# Shaping a minibinder against a Ty3 capsid-like protein

An arginine stands out from a helix of the target, a Ty3 transposon capsid-like protein domain-containing protein from Solanum. A leucine and a second arginine lie one turn along, with a tyrosine and polar loops nearby. A helical, 79-residue minibinder was modelled against this surface.

Target sequence: MLSQAVTNYVGQQRGARQEGADTSRIREFLRMNPPSFTGSSTTEDPENFIEELKKVFDVMHVADTERVELAAYQLKNIARTWFDQWKGGSAEDAPPASWACFEEAFLGHFFP

Starting binder: SLSPKQIYNRADNFITLLEREREASLEKVEEDEDASEEDIDFAKRVIRMIENGKSRDELMKFLQKNADKMLKVFDIILA

In silico complex, binder last:
């Protein structure tokens, strides 16, 4: 009984309805007019995309564990397909990717 | 005034928000004292386009064609 109640509460924090809290951060994030990145355009600068997002995250005080999730919303087209494949290669129980890990992978792929 | 590129980025972020929070976003527009009935109808129309499975390209074209209204409604939602 108690463990199920505690598990349901913790599960809501980790999984299902965390969108409410994440929603609060997404609105704050979008107020900053963050850039998006498609991977489709020769005029896109992957380093500038990363730099601009880091500035936004620093101003918002976004924790490292939340940065990759917010950045993912700004990945479109080819970049979104790459992100889904990159993340899908991780074990399901693996910890969330760090920003440093994401940045290295992203720039390694889009900035030859 | 905003450049075409800046309008594109705002429209893209507007779609991103509505894909995540269309019910809460509509509520914010409906409850806002400065929102007109036209603003509410615009938000409802975009939400319906998303719910009917319109492509992101089609949504982007619609929002860019209606940039002034989109910017107003988005500011209300983000307030």
């Amino acid at each position: 009984m108690l463990s199920q109640a505690v598990t349901n509460y913790v599960g809501q924090q980790r999984g299902a309805r965390q969108e409410g809290a994440d929603t609060s951060r997404i609105r704050e994030f979008l107020r900053m007019n963050p850039p998006s990145f498609t991977g489709s355009s020769t005029t896109e600068d992957p380093e500038n995309f990363i730099e601009e997002l880091k500035k936004v995250f620093d101003v918002m005080h976004v924790a490292d564990t939340e940065r990759v999730e917010l950045a993912a919303y700004q990945l479109k087209n080819i970049a979104r397909t790459w992100f889904d494949q990159w993340k899908g290669g991780s074990a399901e129980d693996a910890p969330p990717a760090s920003w440093a890990c994401f940045e290295e992978a992203f720039l390694g792929h889009f900035f030859p | 005034s905003l450049s075409p590129k800046q309008i594109y980025n705002r429209a893209d972020n507007f779609i991103t928000l509505l894909e995540r929070e269309r019910e809460a976003s509509l509520e914010k527009v409906e409850e806002d004292e400065d929102a007109s009935e036209e603003d509410i109808d615009f938000a409802k129309r975009v939400i319906r386009m998303i719910e009917n499975g319109k492509s992101r390209d089609e949504l982007m074209k619609f929002l860019q064609k209606n940039a002034d209204k989109m910017l107003k409604v988005f500011d209300i939602i983000l307030a």

All structures and binding effects here came from computation, not measurement. Each round made two substitutions in the parent, the best binder so far. Substituted residues always belong to the binder, and the residues they touch belong to the target.

## The two ends of helix 1 and the binder's tail

Round 1 combined p.Asn9Met and p.Leu78Tyr. Asn9, in helix 1, had hydrogen-bonded to the backbone of target Pro34, while Leu78, in helix 5, lay against Arg27 and Arg31. Introduced into the parent, the pair produced a large loss in predicted binding. No reliable pose emerged, so neither change could be singled out.

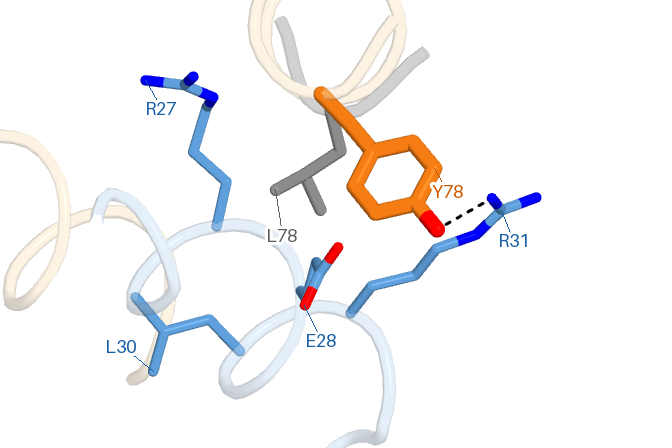
The p.Leu78Tyr site near target Arg27, Leu30 and Arg31, with the old side chain gray, the new one orange and target residues blue. These views use one predicted model apiece and draw its polar contacts as dashes; the text follows the consensus of the predictions, so the two can differ.

Round 2 paired p.Glu21Gln with p.Leu78Asn. Glu21, in helix 1, had made a salt bridge with target Arg27 and a hydrogen bond to Thr23; Leu78 rested on Arg27 and Arg31. With these changes, the binder was predicted to grip far worse. Its placement was again uncertain, though both rounds had removed a leucine suited to the greasy stems of arginines.

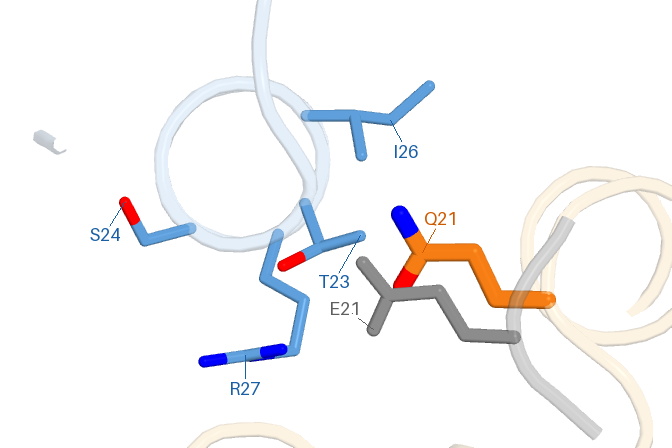
The p.Glu21Gln site beside target Thr23 and Arg27.

Round 3 brought p.Glu21Leu and p.Ile77Val, replacing the same salt-bridging glutamate and a helix 5 isoleucine that only grazed target Arg27. The pair appeared to improve modelled binding and was carried forward. Leu21 nestled against Thr23, the Val77 backbone hydrogen-bonded to Arg27, and Leu78 reached target Leu30. Better nonpolar packing may have outweighed the lost salt bridge.

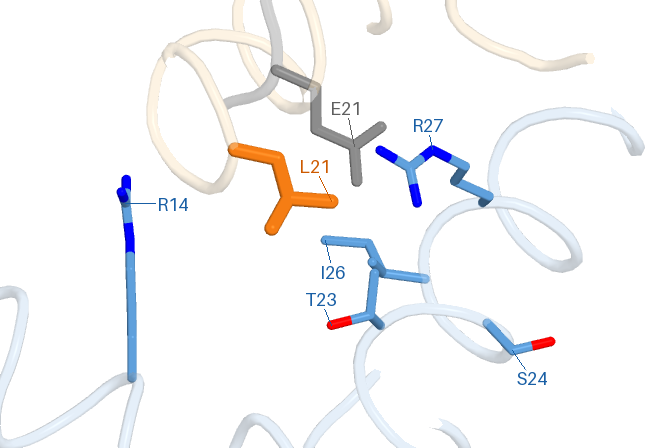
The p.Glu21Leu site with target Thr23, Ile26 and Arg27.

## Along the face of helix 1

Round 4 made p.Asn13Gln and p.Val77Ala. Asn13 had leaned on target Leu30 while hydrogen-bonding to Gln74 and the Pro34 backbone; Val77 had its backbone bond to Arg27. The computed result was much weaker binding, without a dependable pose. Glutamine's extra carbon may have misplaced the amide, although the smaller residue at 77 could also have mattered.

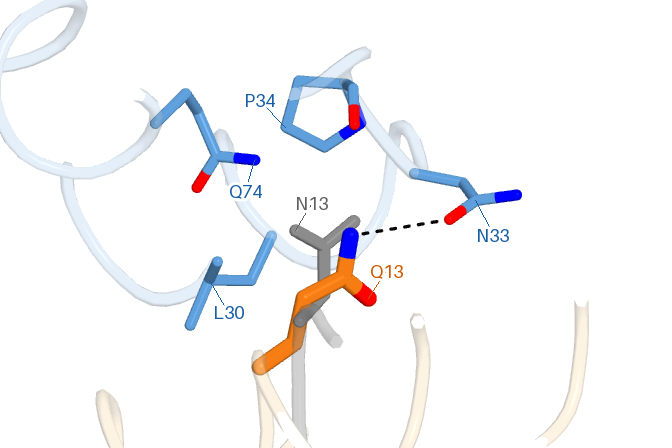
The p.Asn13Gln site among target Leu30, Pro34 and Gln74.

Round 5 joined p.Arg20Ala to p.Ala24Glu. Arg20 had lain across target Ile26 and Tyr73, and Ala24, in helix 2, brushed Arg27. Together they produced a predicted gain, giving a new parent. Ala20 still met Tyr73, Glu24 settled on Thr23, and Leu21 now reached Ile26. Trading a bulky cation for a nearby acid plausibly suited this arginine-rich surface.

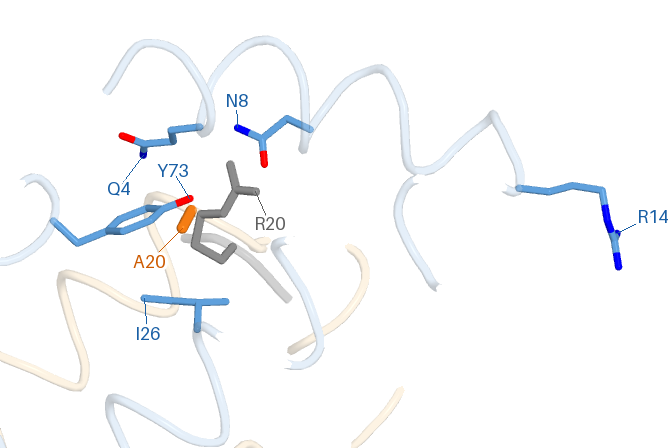
The p.Arg20Ala site near target Ile26 and Tyr73.

Round 6 tried p.Leu17Tyr and p.Lys28Asp. Leu17 had packed against target Leu30, and Lys28, in helix 2, sat against the similarly charged Arg27. This binder was predicted to hold the target far less well and was set aside. Tyr17 hydrogen-bonded to Arg27 and Asp28 formed a salt bridge with it, but Leu78 lost Leu30. The ring may have crowded that nonpolar patch.

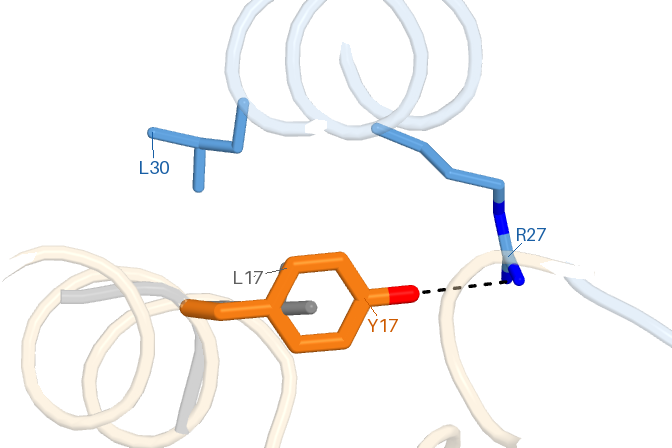
The p.Leu17Tyr site beside target Arg27 and Leu30.

Round 7 introduced p.Arg10Tyr and p.Asp12Arg, whose old residues had hydrogen-bonded to target Asn33 and Ser36, respectively. The pair appeared to impair modelled binding severely. Tyr10 touched Asn33 without bonding, Arg12 kept the Ser36 bond, and the binder shifted, parting Leu78 from Leu30. A positive charge at 12 may have been unwelcome near target Lys76.

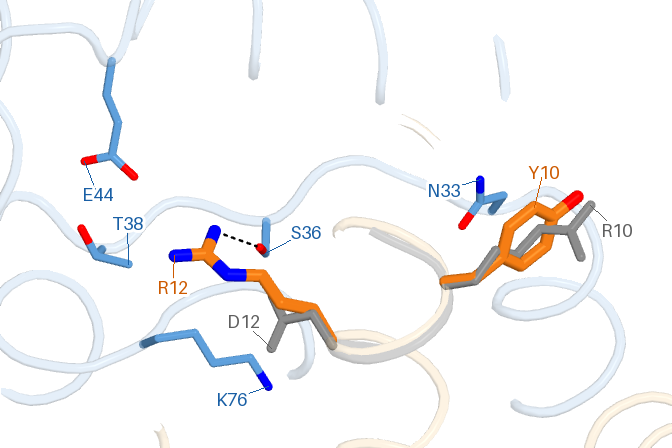
The p.Arg10Tyr and p.Asp12Arg sites with target Asn33, Ser36 and Lys76.

Round 8 combined p.Thr16Val and p.Leu78Ala. Thr16 had touched target Leu30 and Tyr73 and hydrogen-bonded to Lys76; Leu78 had contacted Leu30 and Arg31. Weaker binding was computed. Valine, lacking a hydroxyl, kept only the packing, and Ala78 held Arg31 but fell short of Leu30. Binder Arg10 and Ala20 also lost their partners, suggesting a generally looser fit.

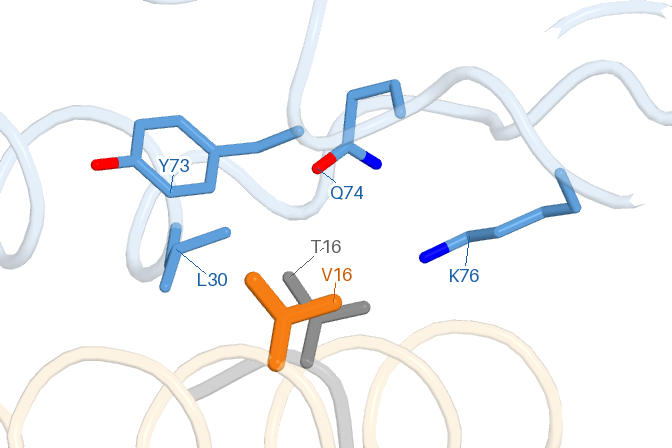
The p.Thr16Val site among target Leu30, Tyr73 and Lys76.

## Where helix 1 meets helix 2

Round 9 made p.Leu21Gln and p.Glu24Tyr. Leu21 had covered target Thr23, Ile26 and Arg27, and Glu24 rested on Thr23. The pair produced no net change in predicted binding, so the parent stayed. In a shifted pose, Gln21 bonded to the Thr23 backbone and both new residues lay against Arg27, perhaps offsetting packing lost by binder Lys28 and Leu78.

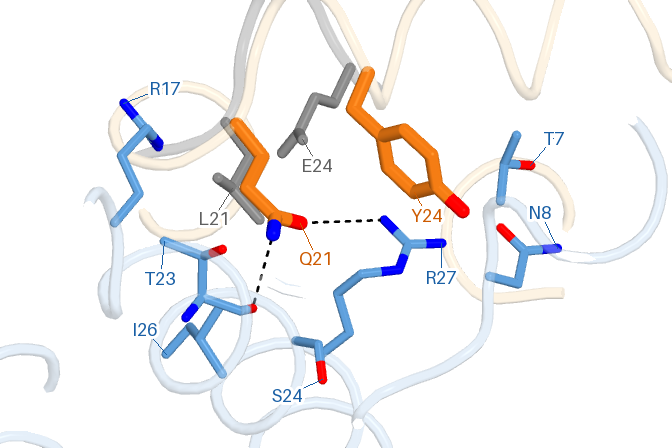
The p.Leu21Gln and p.Glu24Tyr sites near target Thr23, Ile26 and Arg27.

Round 10 paired p.Lys28Arg with p.Arg56Glu. Both old residues had pressed against like charges: Lys28 against target Arg27, and Arg56, in helix 4, against Lys76. With these substitutions, the binder was predicted to grip better, and it became the parent. The pose moved, Arg28 stayed on Arg27, Glu56 just grazed Asn77, and the Leu78 backbone gained a bond to Arg27. Relief of repulsion near Lys76 is a plausible explanation, though neither change was tested alone.

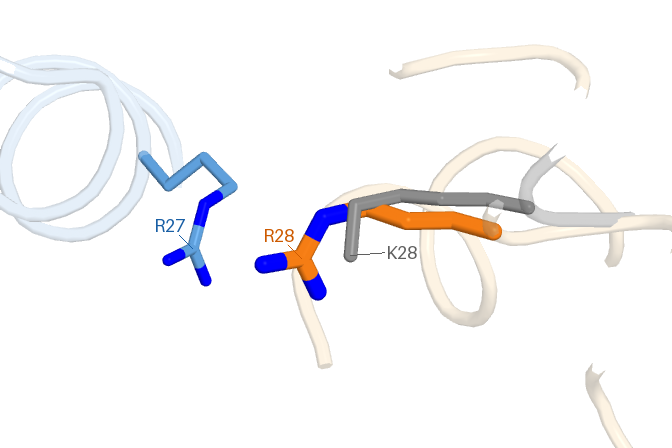
The p.Lys28Arg site beside target Arg27.

Round 11 tried p.Leu21Gln with p.Glu24His. Leu21 had touched target Thr23 and Arg27, while Glu24 by now made a salt bridge with Arg17 and a hydrogen bond to Thr23. The pair appeared to weaken modelled binding greatly. Gln21 again found the Thr23 backbone, but His24 hardly reached the target and the pose shifted. Since Gln21 had been tolerated in round 9, suspicion fell on histidine, which replaced the acid's contacts with almost nothing.

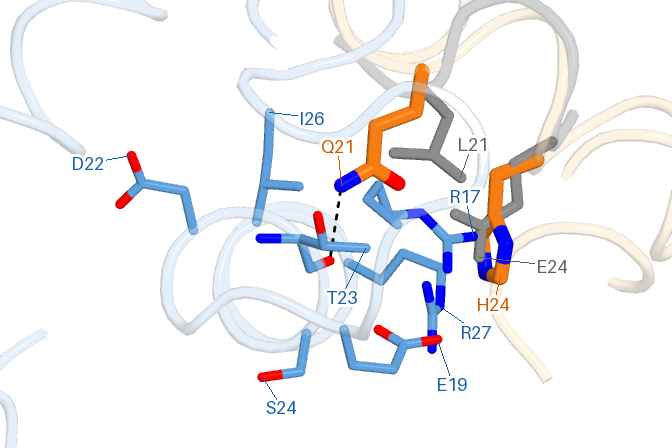
The p.Leu21Gln and p.Glu24His sites with target Arg17, Thr23 and Arg27.

Round 12 brought p.Ala20Gln and p.Glu23Phe. Ala20 had touched target Tyr73, whereas binder Glu23 had no lasting partner. The calculation gave weaker binding. Gln20 reached Ile26 as well as Tyr73 and Phe23 found no steady contact, but binder Glu24 came away from target Thr23. Like the earlier arginine, a long side chain at 20 may have hindered close approach.

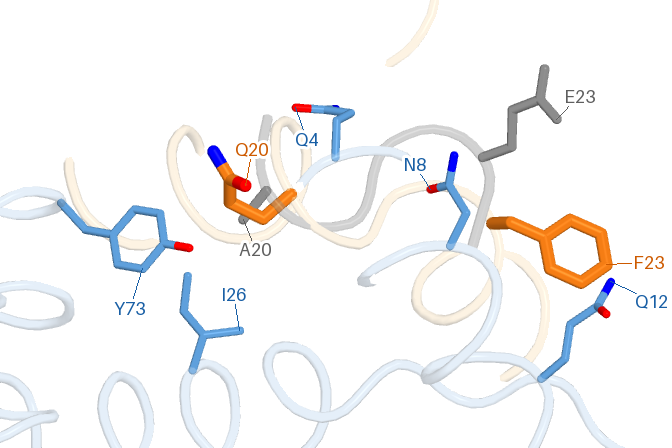
The p.Ala20Gln and p.Glu23Phe sites, with target Ile26 and Tyr73.

## Around the target's Leu30 and its neighbours

Round 13 combined p.Leu17Phe and p.Glu56Asp. Leu17 had rested on target Leu30, and Glu56 skimmed Asn77. Placed in the parent, they produced a large predicted loss. Asp56 stayed marginal, while Phe17 spread onto Arg27 and the binder shifted. Binder Glu24 gained a salt bridge to Arg27 but left Thr23, and Leu21 left Arg27. As with tyrosine, a ring at 17 seemed too bulky.

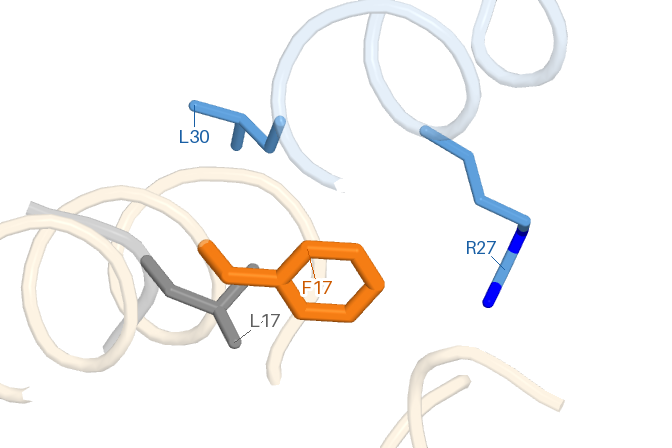
The p.Leu17Phe site beside target Arg27 and Leu30.

Round 14 made p.Asn13Trp and p.Glu27Ser. Asn13 had linked target Leu30, Pro34 and Gln74; binder Glu27 made no consistent contact. This version was predicted to grip far worse. Ser27 also stayed clear, while Trp13 bonded to the Leu30 backbone and lay on Arg31 and Asn33. The Pro34 and Gln74 bonds vanished and binder Arg10 left Asn33, probably because the indole displaced the helix.

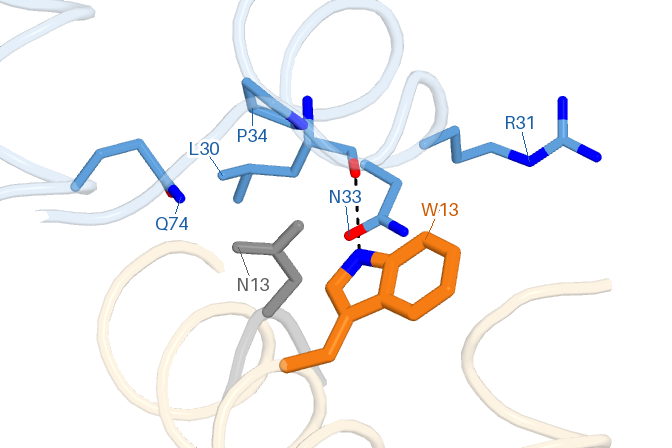
The p.Asn13Trp site among target Leu30, Arg31, Asn33, Pro34 and Gln74.

Round 15 paired p.Asn13Met with p.Ala79Tyr, changing the same asparagine and the terminal alanine, whose backbone had bonded to target Arg27. The pair appeared to impair modelled binding heavily. In a shifted pose, Met13 kept only Leu30, Tyr79 lay on Arg31, and binder Arg10 again lost Asn33. Packing alone seemed a poor substitute for asparagine's hydrogen bonds.

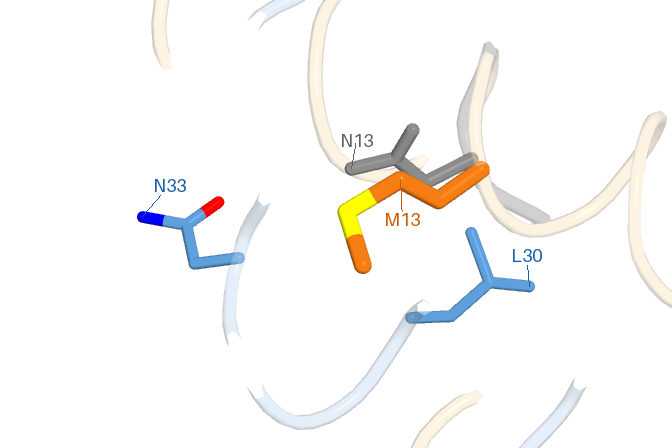
The p.Asn13Met site near target Leu30 and Asn33, with the old binder laid onto the new pose.

## Positions facing Arg27 and Asn33

Round 16 tried p.Glu27Asn and p.Leu78Tyr. Binder Glu27 had no stable partner, while Leu78 held target Arg27 and Arg31 through packing and backbone bonds. Far weaker binding was computed, and no trustworthy pose. This echoed round 1 with a different companion substitution, suggesting that tyrosine fitted poorly at 78.

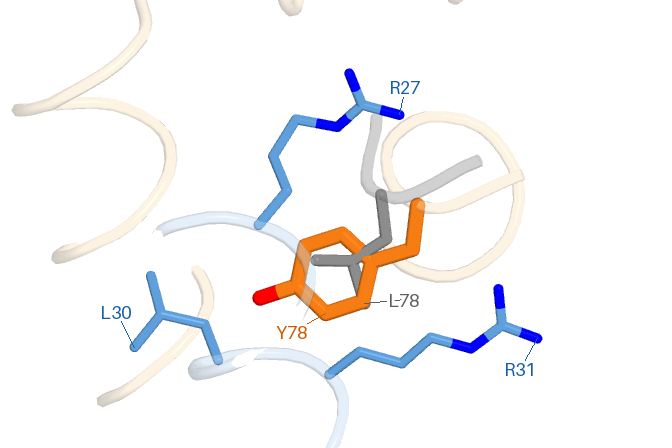
The p.Leu78Tyr site with target Arg27, Leu30 and Arg31.

Round 17 combined p.Arg10Tyr and p.Arg28Lys. Arg10 had hydrogen-bonded to target Asn33, and Arg28 lay against Arg27. They produced a loss in predicted binding. Tyr10 again only packed on Asn33, though binder Asn9 and Asn13 picked up bonds to it. Lys28 stayed on Arg27, but the tail's backbone bonds there disappeared, as did the Glu24 bond to Thr23. The contacts did not reveal which substitution was responsible.

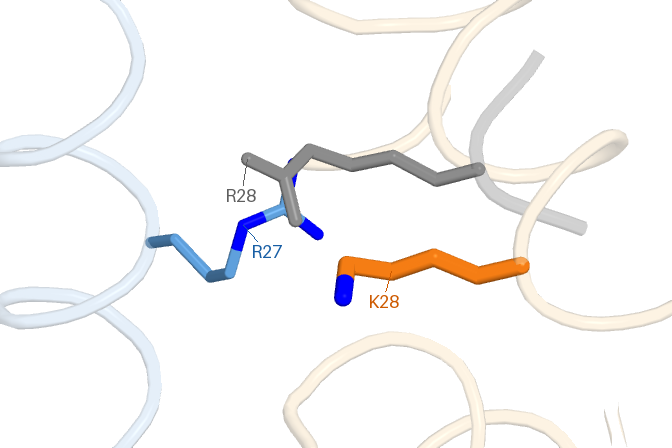
The p.Arg28Lys site beside target Arg27.

## What this target wants

The best design came from round 10 and carried p.Arg20Ala, p.Glu21Leu, p.Ala24Glu, p.Lys28Arg, p.Arg56Glu and p.Ile77Val. Its modelled interface was confident, and its predicted binding far better than the starting binder's.

Final binder: SLSPKQIYNRADNFITLLEALREESLERVEEDEDASEEDIDFAKRVIRMIENGKSEDELMKFLQKNADKMLKVFDIVLA

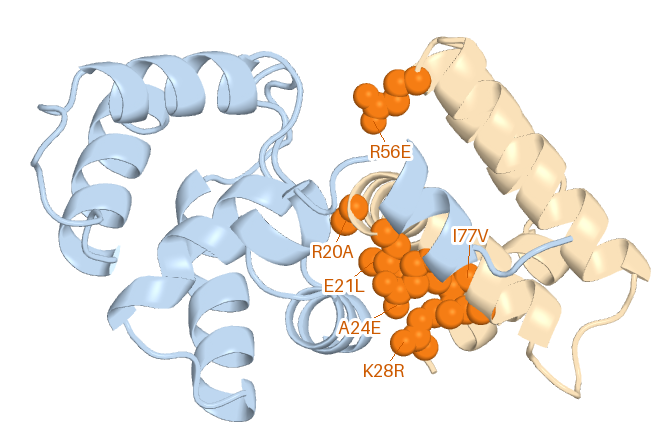
The whole final complex, with the target pale blue, the binder pale orange and side chains that differ from the start as orange spheres.

Substitutions came in pairs, so preferences at single positions remain inferences. The predictions favor a helix 1 that keeps its polar contacts: Asn9 to target Pro34, Arg10 to Asn33, Asp12 to Ser36, Thr16 to Lys76, and especially Asn13 to Pro34 and Gln74. They favor leucine at binder position 17, against target Leu30, and at 78, against Arg27 and Arg31, with the tail's backbone free to bond to those arginines.

Near the helix junction, they favor a small residue at 20 facing target Tyr73, leucine at 21, and an acid at 24 reaching Arg17 and Thr23, although Gln21 with Tyr24 matched an earlier parent. Arg28 with Glu56 was preferred, even with a like charge remaining beside target Arg27.

The predictions argue against rings at binder positions 10, 17 and 78, longer side chains at 13, small or polar residues at 78, and positive charge near target Lys76. An added salt bridge was no guarantee: several designs gained one and were still predicted to bind far worse.